# Mutating a minibinder against ribokinase

The target is a ribokinase from Hyphomicrobiaceae, an enzyme that phosphorylates ribose. The site spans helices, strands and loops, and includes a largely nonpolar pocket, a hydrophobic patch and an acidic stretch. The binder is a helical protein of 71 residues. All structures and binding effects here are computed, not measured.

Target sequence: MTILVVGNCVVDRSYKVDRLPRPGETMIAREARIDFGGKGLNQAVSAARTGAPVAFATAVGDDVYGREIVDMLRRETIDVGPTHIRPGPTDEAAIFVLPDGDNSIIASTHSAQHAGPDIGLKAMDRLKPGDWLVMQGNIDRATTAATLEAARAKNARIAVNPSPILFDYEGLWPLIDLAFVNAIELADLSGLSEPNAAAARLIELGCDTVVATLGSAGARLYARGRSEPWTAQPPAVKAIDATGAGDAFCGVFVGSLARGLSPEAALSVGVHCASLSVTRQGSLAALPTREEISATAREFATTPG

Starting binder: MKTVEEIVKEIKEFLKENPGSDKDKESIDYEKYSMEEKLKLLKALEEELQKYPNPSLRKLKNEIKFELSWG

Each trial mutates the working design, meaning the best binder so far, and is compared with it.

## Trial 1: alanine in place of Leu42, isoleucine in place of Trp70

The binder's Leu42 rests on target Ile184, while its Trp70 occupies a pocket that includes target Phe249, Ala274 and Val278. Predicted binding is greatly reduced, and the model finds no reliable placement for the binder. Both side chains shrink, so lost packing is a plausible cause.

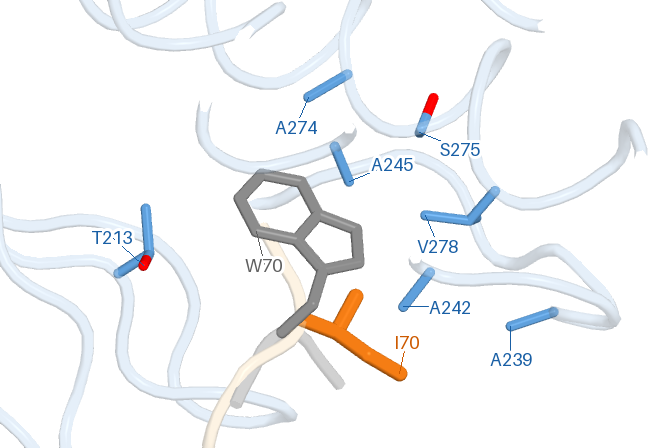
Isoleucine (orange) in place of Trp70 (gray), with target residues including Thr213, Ala274 and Val278 in blue. Throughout, dashed lines are the polar contacts of just the one model drawn; the discussion ignores those that don't recur across predictions.

## Trial 2: asparagine in place of Leu39, valine in place of Trp70

Leu39, in binder helix 2, touches target Ile184 and Ser193, and Trp70 reaches into the pocket from the binder's tail. By the model, this variant is far less likely to bind. Again no dependable complex emerges. Valine may underfill the pocket, and polar asparagine may suit Ile184 poorly.

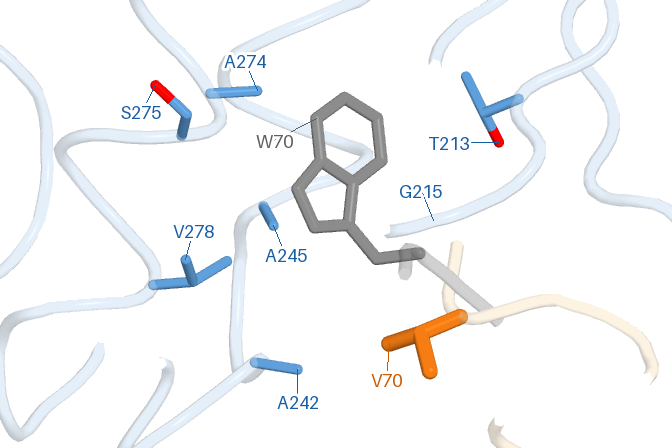
Valine in place of Trp70, with target Thr213, Ala245 and Val278.

## Trial 3: methionine in place of Phe66, aspartate in place of Glu67

In binder helix 3, Phe66 lies against target Ala239 and Ala242, while Glu67 touches target Gly215 and hydrogen-bonds to Ser216. Predicted binding is improved, and both mutations enter the working design.

Met66 contacts the whole target loop from Ala239 to Ala242, and Asp67 bonds to both the backbone and side chain of Ser216. A flexible chain may follow the loop better than a ring, and a shorter acid may fit Ser216 more neatly. Either could account for the gain.

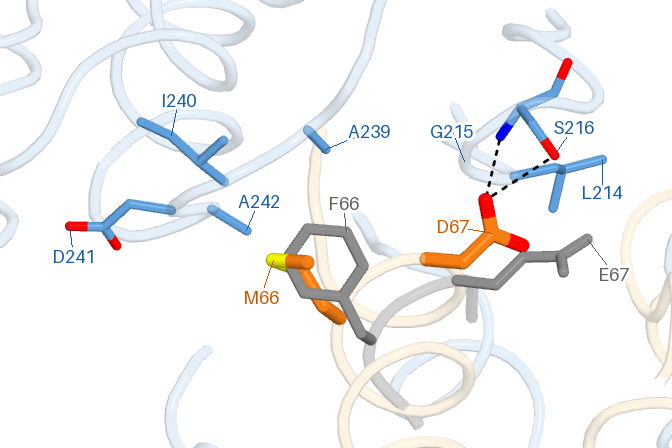
Methionine in place of Phe66 and aspartate in place of Glu67, with target Ser216 and Ala239 through Ala242.

## Trial 4: methionine in place of Leu68, leucine in place of Ser69

The binder's Leu68 covers target Ala183 and Ile184 and bonds backbone to backbone with Ala183. Its neighbour Ser69 makes a backbone hydrogen bond to target Asn182. The pair sharply reduces predicted binding, leaving no trustworthy arrangement to inspect. Perhaps the new side chains prevent the close approach those bonds need.

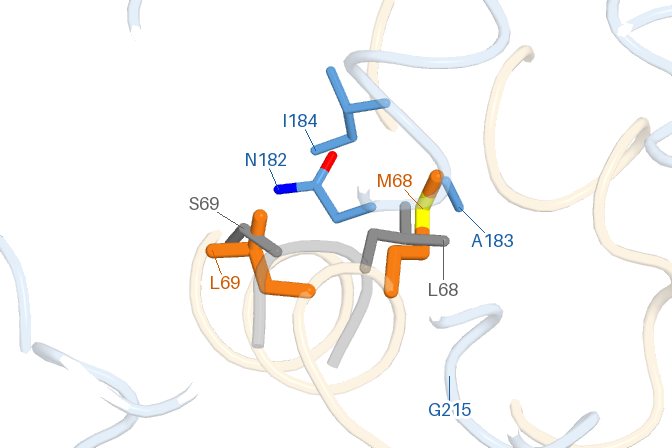
Methionine in place of Leu68 and leucine in place of Ser69, with target Asn182, Ala183 and Ile184.

## Trial 5: valine in place of Met35, lysine in place of Arg58

Met35, in binder helix 2, touches target Ala183, Leu186, Ala187, Ser193 and Pro195. Arg58, in helix 3, forms salt bridges with target Asp100 and Asp102. The model rates this variant more likely to bind, so it becomes the working design.

Lys58 keeps the bridges, and Val35 touches only Pro195. Nearby, binder Glu36 gains contact with target Glu194, and binder Lys38 hydrogen-bonds to target Ser216. Compact valine may let helix 2 settle better, though its effect cannot be separated from lysine's.

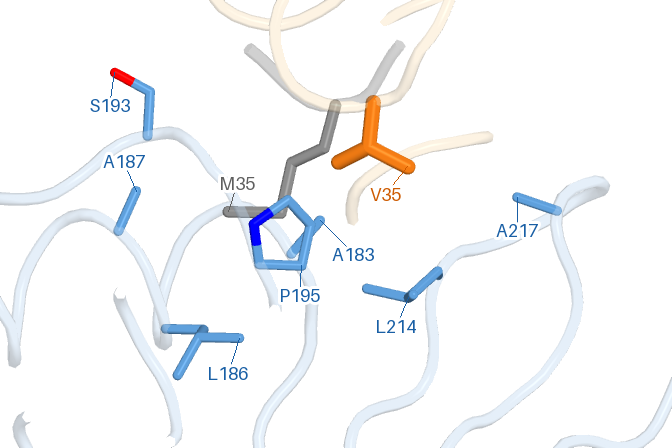
Valine in place of Met35, with target Ala183, Ser193 and Pro195.

## Trial 6: proline in place of Asp22, phenylalanine in place of Val35

Asp22 sits in a binder loop without lasting target contact, and Val35 meets target Pro195. Predicted binding is strongly reduced. Pro22 also stays clear of the target, while Phe35 adds target Ala183 and Leu214, and binder Glu36 loses target Ser193. The ring may displace helix 2, or proline may strain the binder's fold.

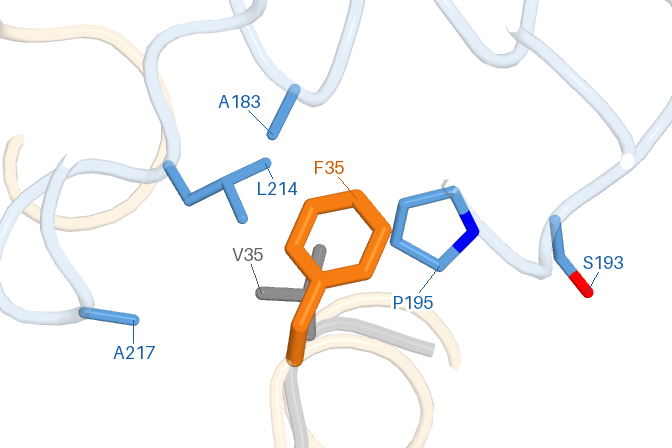
Phenylalanine in place of Val35, with target Ala183, Pro195 and Leu214.

## Trial 7: arginine in place of Lys61, threonine in place of Leu68

The binder's Lys61 forms a salt bridge with target Asp102, and its Leu68 sits on target Ala183 and Ile184. These mutations reduce predicted binding. Arg61 preserves the bridge. Thr68 adds a backbone bond to Ile184 but stops packing against Ala183, suggesting that nonpolar coverage matters here.

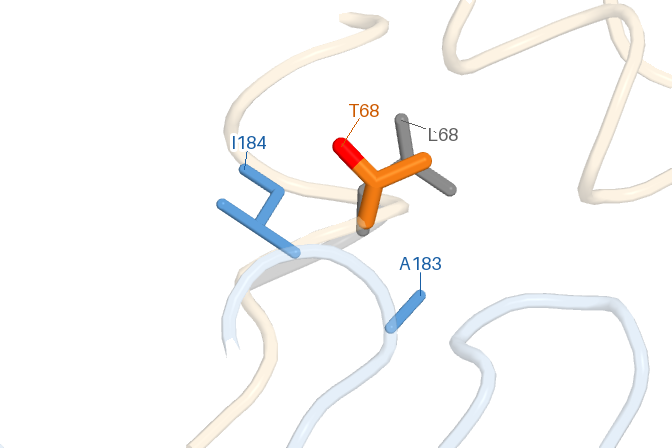
Threonine in place of Leu68, with target Ala183 and Ile184.

## Trial 8: isoleucine in place of Lys38, arginine in place of Met66

The binder's Lys38 hydrogen-bonds to target Ser216, and its Met66 lines the target's Ala239 loop. The result is much less likely to bind, by the model. Ile38 makes no lasting contact, and Arg66 only grazes target Ala242. The lost bond and lost packing probably both contribute.

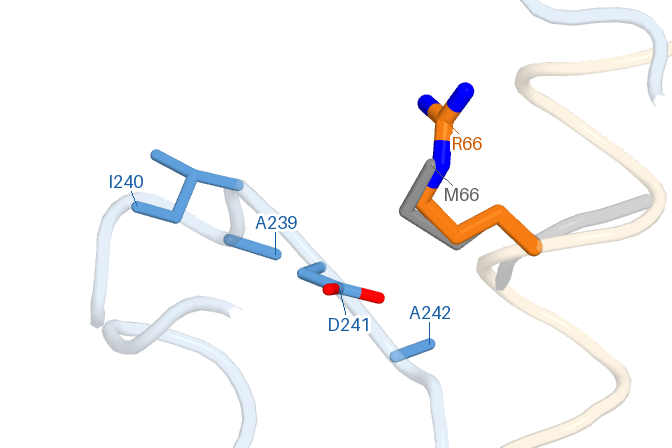
Arginine in place of Met66, with target Ala239 through Ala242.

## Trial 9: phenylalanine in place of Met66, isoleucine in place of Ser69

On the binder, Met66 spans target Ala239 through Ala242, and Ser69 bonds to target Asn182. Predicted binding is reduced. Phe66 reaches only Ala239 and Ala242, and Ile69 brushes the target without the hydrogen bond. These losses appear to outweigh the pocket contacts that binder Trp70 gains.

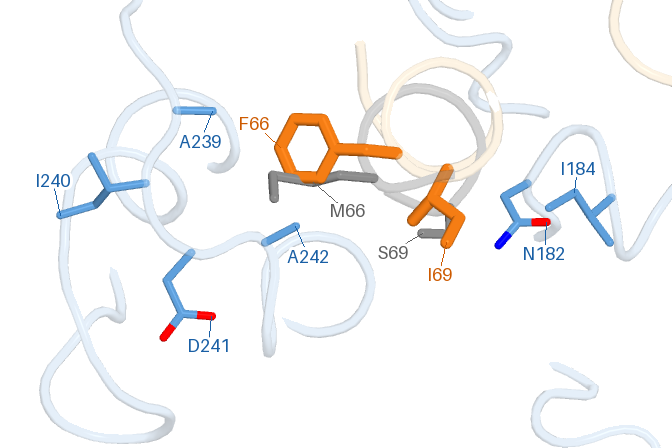
Phenylalanine in place of Met66 and isoleucine in place of Ser69, with target Asn182, Ala239 and Ala242.

## Trial 10: serine in place of Val35, lysine in place of Glu36

The binder's Val35 contacts target Pro195, and its Glu36 lies against target Ser193 and Glu194. Binding becomes less likely, according to the model. The new residues touch the same partners, so the contacts do not explain the decline.

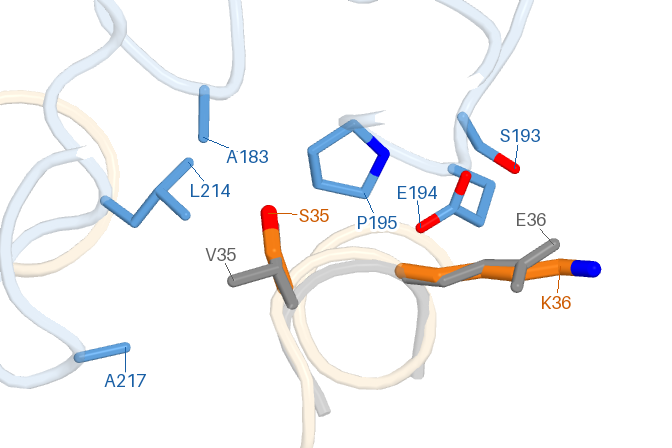
Serine in place of Val35 and lysine in place of Glu36, with target Ser193, Glu194 and Pro195.

## Trial 11: tyrosine in place of Val35, glutamate in place of Asp67

In the working design, Val35 rests on target Pro195 and Asp67 bonds to target Ser216. A large reduction in predicted binding follows. Glu67 keeps those bonds and Tyr35 adds target Ala183 and Leu214, but binder Lys38 loses its bond to Ser216. As with phenylalanine, a ring at position 35 may shift helix 2.

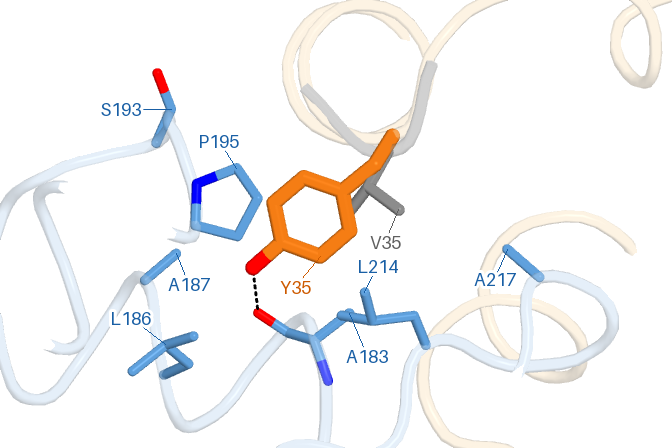
Tyrosine in place of Val35, with target Ala183, Pro195 and Leu214.

## Trial 12: histidine in place of Glu36, methionine in place of Leu68

The binder's Glu36 touches target Ser193 and Glu194, and its Leu68 covers target Ala183 and Ile184. Predicted binding is reduced. His36 hydrogen-bonds to Ser193 but leaves Glu194, while Met68 keeps leucine's partners and adds a backbone bond to Ile184. The contacts give no clear cause. Since Met68 can dock here, Leu69 may have been the greater problem in trial 4.

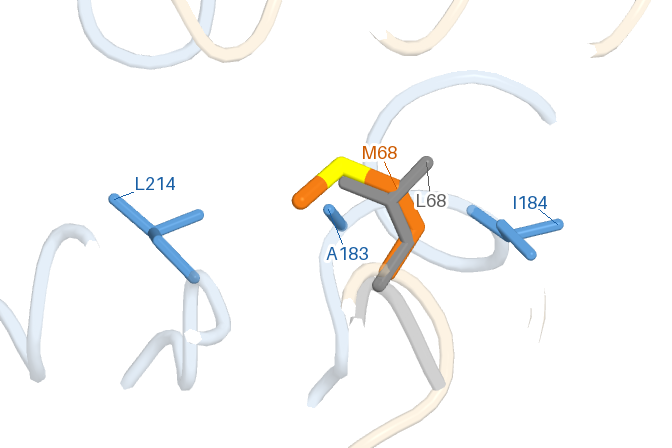
Methionine in place of Leu68, with target Ala183, Ile184 and Leu214.

## Trial 13: leucine in place of Asn62, phenylalanine in place of Leu68

Asn62, in binder helix 3, hydrogen-bonds to target Asp102 and the backbone of Asp100. Binder Leu68 bonds to the backbone of target Ala183. The model finds this variant less likely to bind. Both replacements still touch those partners, and Phe68 reaches target Leu214, but the hydrogen bonds vanish, which probably explains the decline.

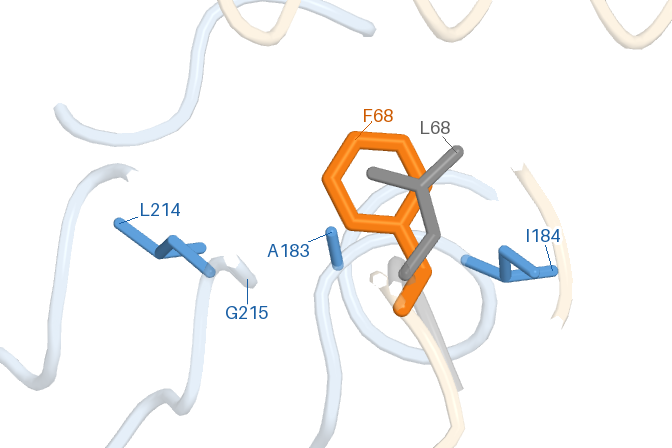
Phenylalanine in place of Leu68, with target Ala183, Ile184 and Leu214.

## Trial 14: aspartate in place of Glu31, alanine in place of Leu68

Glu31, in a binder loop, skims target Ser216, while Leu68 presses against target Ala183 and Ile184. Together the mutations reduce predicted binding. Asp31 remains peripheral, but Ala68 loses the backbone bond and most of the packing, making it the likelier cause.

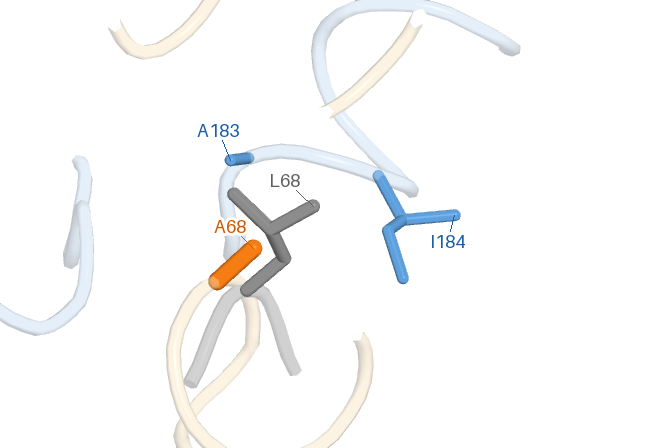
Alanine in place of Leu68, with target Ala183 and Ile184.

## Trial 15: proline in place of Lys58, glutamate in place of Asp67

The binder's Lys58 pairs with target Asp100 and Asp102, and its Asp67 bonds to target Ser216. Predicted binding is reduced. Glu67 retains the hydrogen bonds, whereas Pro58 touches only Asp100 and forms no salt bridge. Losing the charge is a likely cost, and proline may also distort helix 3.

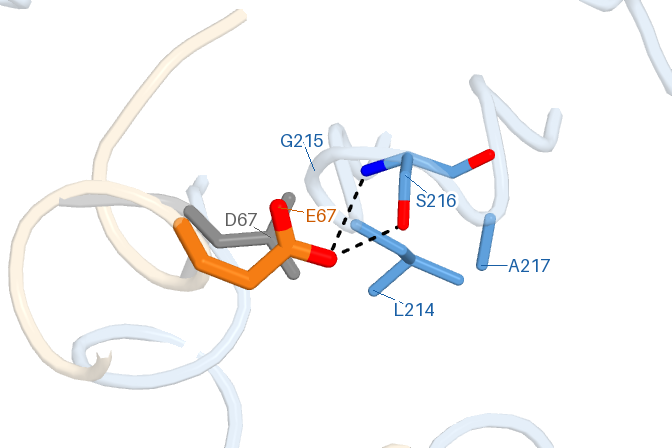
Glutamate in place of Asp67, with target Gly215 and Ser216.

## The final design

The best design comes from trial 5 and carries Val35, Lys58, Met66 and Asp67. Its predicted binding is greatly improved over the start, and the model is confident in its interface.

Final binder: MKTVEEIVKEIKEFLKENPGSDKDKESIDYEKYSVEEKLKLLKALEEELQKYPNPSLKKLKNEIKMDLSWG

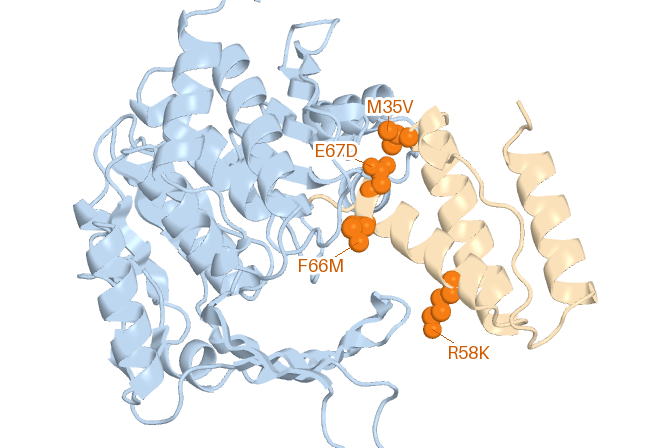
The final complex, with the target pale blue, the binder pale orange and side chains that differ from the start as orange spheres.

## What this target wants from a binder

Mutations always come in pairs here, so preferences at single positions are inferences. The predictions favor an interface centred on the end of binder helix 3 and its tail: flexible, nonpolar Met66 along the target's Ala239 loop, short, acidic Asp67 at target Ser216, Leu68 over target Ala183 and Ile184, small Ser69 beside target Asn182, and bulky Trp70 in the pocket.

Facing target Asp100 and Asp102, they favor positive charges at binder positions 58 and 61 and a hydrogen-bonding Asn62. On binder helix 2, they favor compact, nonpolar Val35 against target Pro195, with Glu36, Lys38, Leu39 and Leu42 retained.

The predictions argue against rings at binder position 35, proline at 58, arginine at 66, bulkier residues at 69 and smaller ones at 70. Every variant that replaces Leu68 also fares worse in the model, even those that gain a hydrogen bond.